The target is the protein component of bacterial ribonuclease P.

Target sequence: MKNSITNKDFKKVLFSSKSLHVRDLLFYYDNQQSSSGISFIVSRKCGKAVLRNKFKRRCRSLYQKLYKNHSIKSAIIVKPLEPLDNNYSWNELSRSFELFYSKLSA

Starting binder sequence: YEEEKQANIARMQEIIDENAGLLSAEDIALMQEWVEKAKTADLETVKHFVSVAESFVEYVEIQNQ

Predicted starting complex, target first:
Amino acid sequence: MKNSITNKDFKKVLFSSKSLHVRDLLFYYDNQQSSSGISFIVSRKCGKAVLRNKFKRRCRSLYQKLYKNHSIKSAIIVKPLEPLDNNYSWNELSRSFELFYSKLSA
Amino acid sequence: YEEEKQANIARMQEIIDENAGLLSAEDIALMQEWVEKAKTADLETVKHFVSVAESFVEYVEIQNQ
């Protein structure tokens, strides 16, 4: 199942978004899109391609788990605010997504 | 407050001007519209607009890589 935001919808989400700064991540989100999905602003300055792809893959997994069981369908764009490294743990990323979701649900 | 708000509005315009060769005319028009909205918005809203402008340019740059 594809959960990525299209390029056309990316601009719509970003320019209609609100933002939340959660730990070392910036989330842009819009709850009013007819389609939901997750996309990314992760440039080469954030890290090597392996690290960037690992980050994206992990975020997609967390998005599916957290949004699978909720009535809120949000289109989100995730931007890391710090360079990625090998020590960035799954637990830290998972906590950031849980914090984001809790603020979105409040 | 007013001084900081005007600095952020100027930053939005600076982002547009510095990246005009990268952005489409439609994107520039949209961003200019936000500059006008910023003139009557509160400071938090203007800061969000700056963040969006910066992130959008980064997105366009990534697409060009």

All structures and effects on binding described here come from computational prediction, and none from laboratory measurement.

Problem: Round 1 makes the edit Thr40Ser in the binder's second helix. How does it compare with the starting design?

Solution: The two score about the same, so the start remains the running best. Serine keeps threonine's hydroxyl and drops a methyl group, but neither residue makes steady contact with the target.

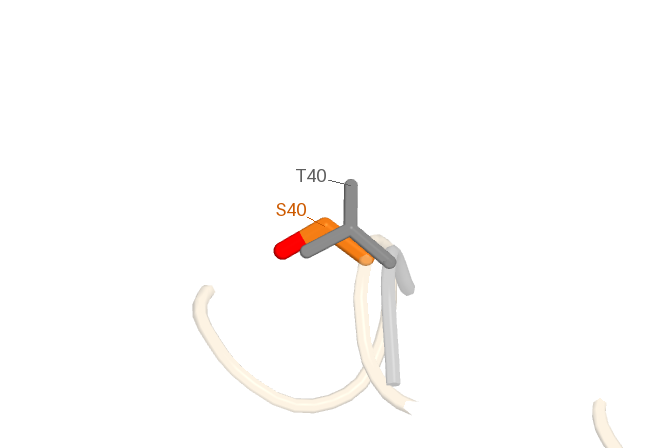
Thr40Ser, with no target residue near enough to draw; close-ups show the old side chain in gray, the new in orange and target residues in blue. Throughout, dashed lines are the polar contacts of just the one model drawn; the text follows the consensus of the predictions, so the two can differ.

Problem: Round 2 tries Lys37Arg, also in the second helix. What does exchanging one positive side chain for another do?

Solution: Predicted binding is essentially unchanged, and the edit is not kept. Arginine can offer more hydrogen bonds than lysine, but like the lysine it finds no lasting partner on the target.

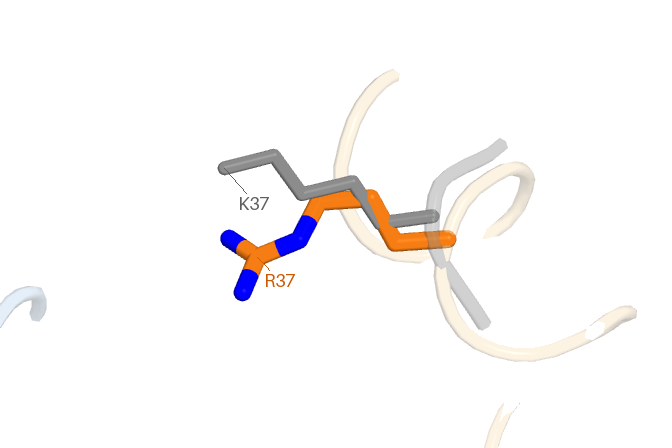
Lys37Arg, with no target residue close enough to show.

Problem: Round 3 combines Asp27Gly in the second helix with Tyr59Asp in the third. How does the pair fare?

Solution: It is predicted to diminish binding greatly and is discarded. In the running best, Asp27 forms a salt bridge with the target's Lys11, while Tyr59 hydrogen-bonds to the target's Asn7 and rests against its Phe10. The variant cannot be placed on the target with confidence, so its contacts are unknown. Glycine removes a charge and tends to destabilize helices, and aspartate lacks tyrosine's reach and aromatic surface. Either edit, or both, could be responsible.

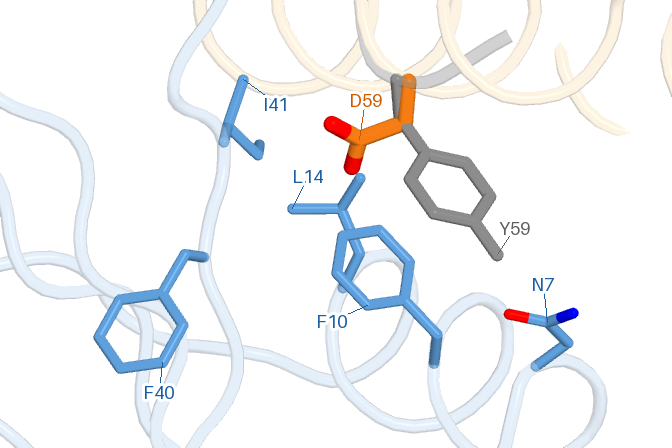
Tyr59Asp, laid onto the earlier design's pose, with target residues Asn7, Phe10, Leu14, Phe40 and Ile41.

Problem: In round 4, Glu26Asp shortens an acidic side chain in the second helix. Does the prediction move?

Solution: It stays about level, and the running best stands. Although it neighbors the binder's Asp27, position 26 has no steady hold on the target with either side chain.

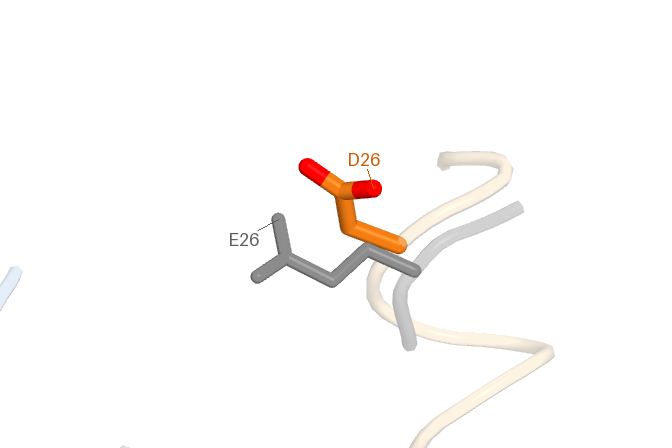
Glu26Asp, with no target residue within drawing range.

Problem: Round 5 makes two edits in the third helix, Phe56Tyr and Glu58Ala. What is their joint effect?

Solution: Together they are computed to be neutral, and neither is carried forward. Tyr56 lies against the target's Lys11, Leu14 and Phe15, just as phenylalanine does. Glu58 contacts the target's Ile41 and forms a salt bridge with its Lys79, whereas alanine loses the bridge and only grazes Ile41. The bridge may be dispensable, or the tyrosine may offset its loss.

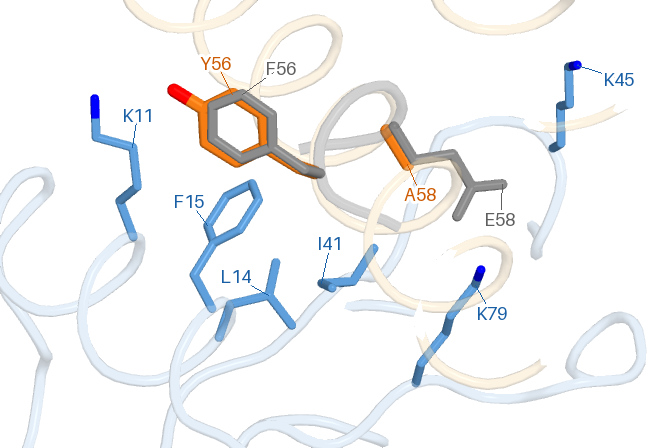
Phe56Tyr and Glu58Ala, with target residues Lys11, Leu14, Phe15, Ile41, Lys45 and Lys79.

Problem: Round 6 tries Glu58Asp alone. How does a shorter acid do at this third-helix position?

Solution: The variant is expected to bind about as well as the running best, which stays. Aspartate preserves the salt bridge to the target's Lys79 but gives up the packing against Ile41. Taken with round 5, this suggests that the packing from position 58 contributes little.

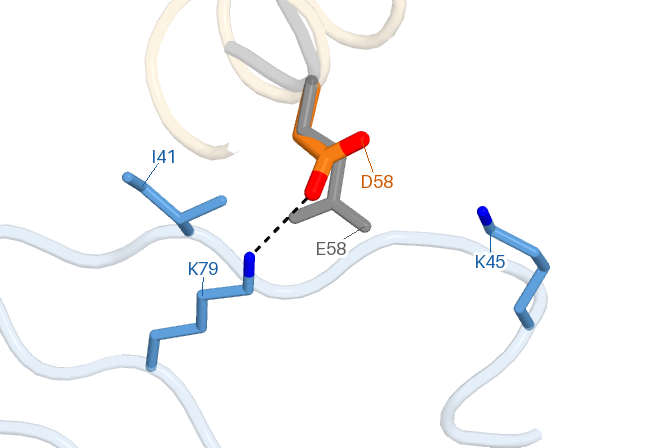
Glu58Asp, with target residues Ile41, Lys45 and Lys79.

Problem: Round 7 puts an aromatic ring into the second helix with Leu30Phe. What follows?

Solution: No clear change in binding is predicted, so leucine stays. Both side chains lean on the target's Phe15. Leucine apparently supplies enough nonpolar surface, and the larger ring picks up no further partner.

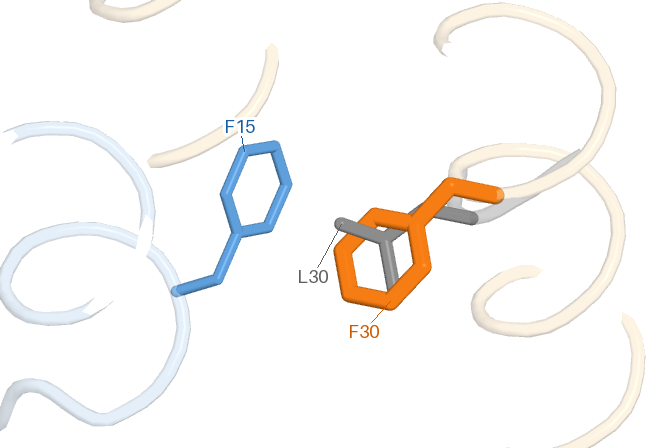
Leu30Phe beside the target's Phe15.

Problem: Round 8 tests Gln63Leu, near the end of the third helix. Does going from polar to nonpolar matter here?

Solution: The variant scores level with the running best and is set aside. Glutamine and leucine each merely brush the target's Asn7, probably too lightly for their different chemistry to count.

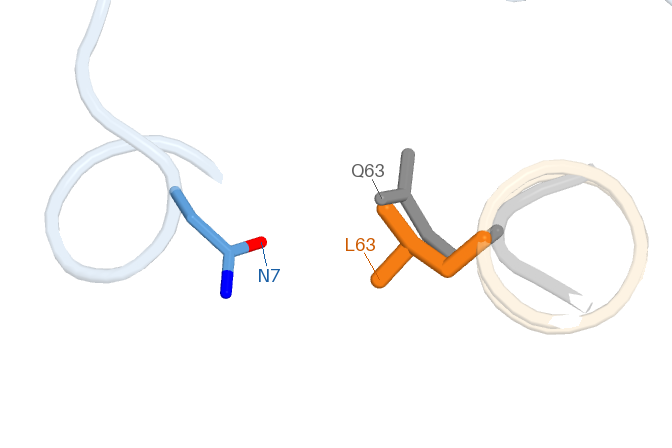
Gln63Leu near the target's Asn7.

Problem: Round 9 exchanges one ring for another in the third helix with His48Phe. What is the result?

Solution: This is expected to be a weaker binder, and histidine is retained. His48 hydrogen-bonds to the backbone of the target's Ser17 and to its Ser19, while nestling against Lys18, Ser19 and Tyr28. With phenylalanine, no reliable binding arrangement emerges. Its ring lacks the nitrogens that let histidine donate and accept hydrogen bonds, so the likely lesson is that this site needs polar groups as well as a flat surface.

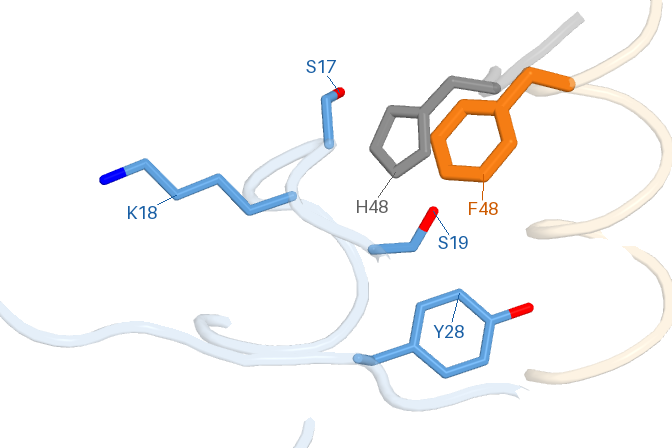
His48Phe, with target residues Ser17, Lys18, Ser19 and Tyr28.

Problem: Round 10 applies Tyr1Asn to the loop at the binder's N-terminus. How does it compare?

Solution: The edit is computed to be favorable, and this variant becomes the running best. Neither tyrosine nor asparagine touches the target in a sustained way, so the contacts do not explain the gain.

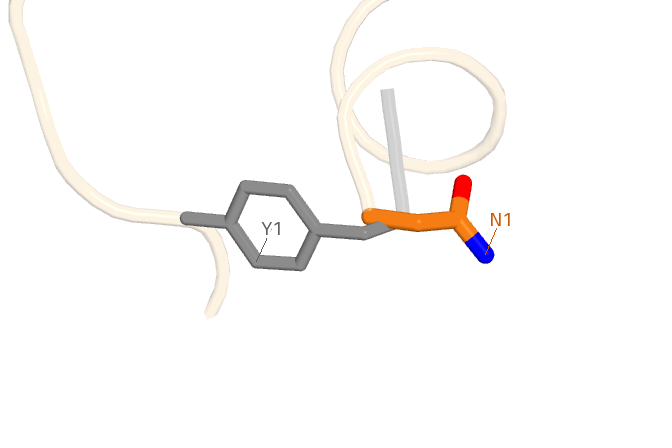
Tyr1Asn, with no target residue close enough to appear.

Problem: Round 11 adds Trp34Phe, in the second helix, to the design carrying Asn1. What does the smaller aromatic do?

Solution: It is predicted to boost binding and joins Asn1 in the running best. Both rings sit against the target's Phe15, so there is no new partner to account for the improvement. Tryptophan may simply be bulkier than this spot favors.

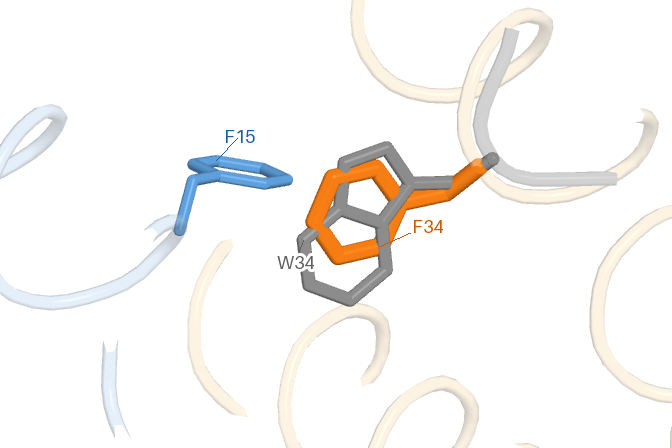
Trp34Phe beside the target's Phe15.

Problem: Round 12 removes a negative charge from the second helix with Glu33Gln. Is there an effect?

Solution: Hardly any is predicted, and the edit is dropped. The two side chains are similar in shape, and neither engages the target steadily, so the charge has no direct partner to lose.

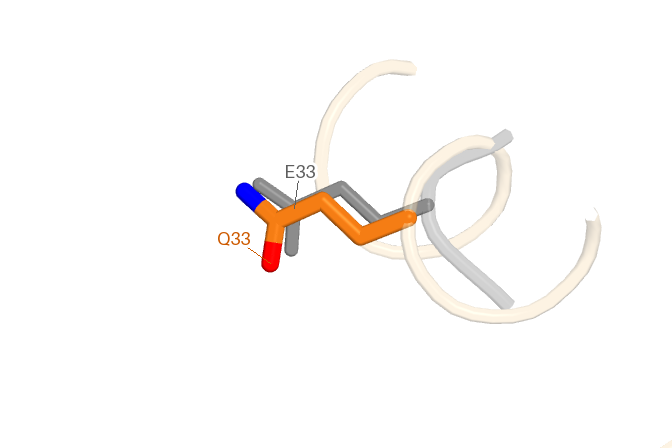
Glu33Gln, with no target residue near enough to include.

Problem: Round 13 introduces Asn64His at the end of the third helix. How does the design respond?

Solution: Computed binding holds roughly steady, and asparagine remains. Position 64 makes no persistent contact with the target before or after, so histidine's ring adds nothing evident to the interface.

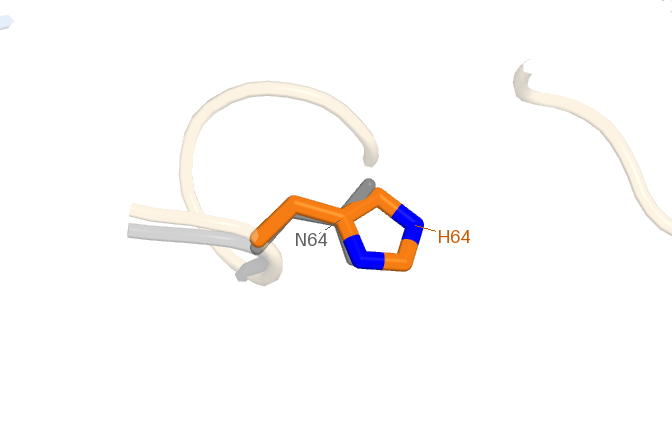
Asn64His, with no target residue in drawing range.

Problem: Round 14 swaps one branched side chain for another in the third helix with Ile62Thr. What happens?

Solution: The edit is computed to be unfavorable and is not adopted. Isoleucine spans the target's Ile41, Val42 and Ser43, while threonine reaches only Ser43. Being smaller and more polar, threonine probably covers this partly hydrophobic stretch less well.

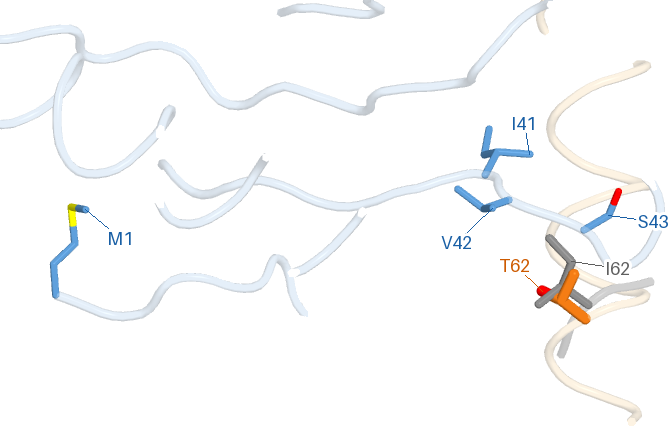
Ile62Thr, with target residues Met1, Ile41, Val42 and Ser43.

Problem: Round 15 pairs Glu4Leu in the first helix with Phe34Asn in the second. How do they fare together?

Solution: The variant scores above the running best and replaces it, carrying both edits forward. Position 4 has no regular contact with the target as glutamate or leucine. At position 34, phenylalanine's packing against the target's Phe15 dwindles to a glancing touch from asparagine. These contacts do not explain the gain, and neither edit can be credited alone. With round 11, however, the result suggests that a large aromatic is unnecessary at position 34.

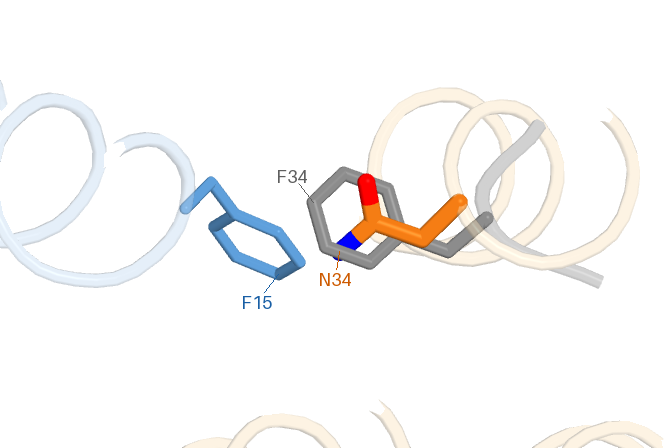
Phe34Asn near the target's Phe15.

Problem: Round 16 enlarges a polar side chain in the third helix with Ser55Asn. What is the outcome?

Solution: Predicted binding is much the same, so serine stays. Both residues hydrogen-bond to the target's Tyr28 and Lys79 and lie against Tyr28. Asparagine also presses against Ile41 and Lys79, to no clear benefit. The shared hydrogen bonds may matter more than the extra surface.

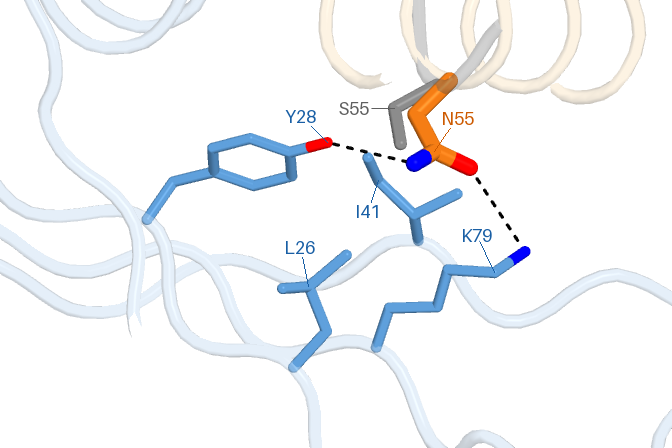
Ser55Asn, with target residues Leu26, Tyr28, Ile41 and Lys79.

Problem: Round 17 combines Met31Leu in the second helix with Ser51Phe in the third. How does this variant compare?

Solution: It scores below the running best, and both edits are discarded. Leu31 contacts the target's Phe15 as methionine does. Ser51 hydrogen-bonds to the target's Tyr28 through both backbone and side chain; phenylalanine keeps only the backbone bond and packs against the target's Leu26 and Tyr28. The binder's Ser55 also loses its hydrogen bond to the target's Lys79. A bulky ring disturbing this polar network is a plausible cause, though neither edit is tested alone.

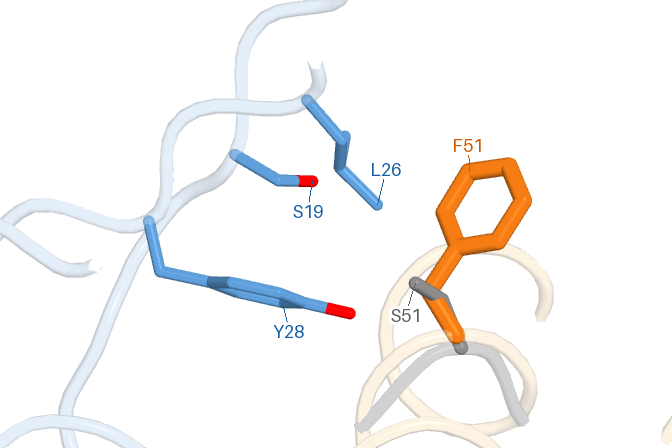
Ser51Phe, with target residues Ser19, Leu26 and Tyr28.

The best design overall comes from round 15 and differs from the start by Tyr1Asn, Glu4Leu and Trp34Asn. It is expected to be a much stronger binder, and its interface is predicted with confidence. None of the three new residues makes substantial contact with the target, so the gain may be indirect.

Final binder sequence: NEELKQANIARMQEIIDENAGLLSAEDIALMQENVEKAKTADLETVKHFVSVAESFVEYVEIQNQ

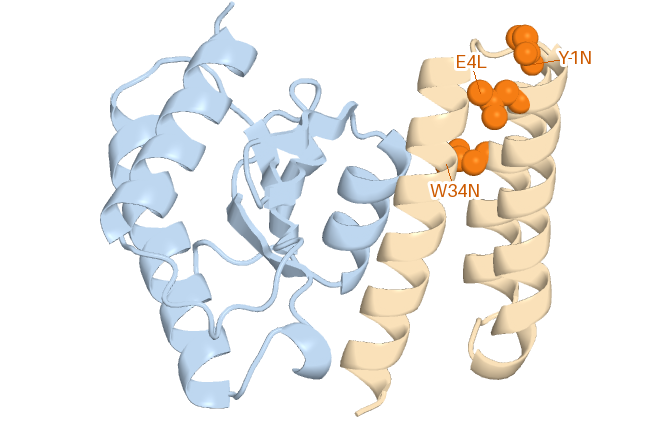
The whole final complex, with the target in pale blue, the binder in pale orange and side chains that differ from the start as orange spheres.

Against this target, the predictions favor a binder whose third helix carries most of the interface. Its polar anchors are His48, bonding to the target's Ser17 and Ser19, a small hydroxyl at Ser51 for Tyr28, and serine or asparagine at 55 for Tyr28 and Lys79. The binder's Leu30, Met31, Val52 and Phe56 gather nonpolar surface around the target's Phe15, the last two also meeting Leu14. Position 30 accepts phenylalanine, and position 34 needs no ring.

Further along, the favored design keeps the aromatic, hydrogen-bonding Tyr59 against the target's Asn7 and Phe10, and the hydrophobic Ile62 against Ile41 and Ser43. Its Asp27 pairs with the target's Lys11, the more tolerant Glu58 with Lys79 and Ser43, and the untested Gln65 with Arg44. The predictions argue against a purely nonpolar ring at 48, a smaller polar residue at 62, combining Gly27 with Asp59, and combining Leu31 with Phe51.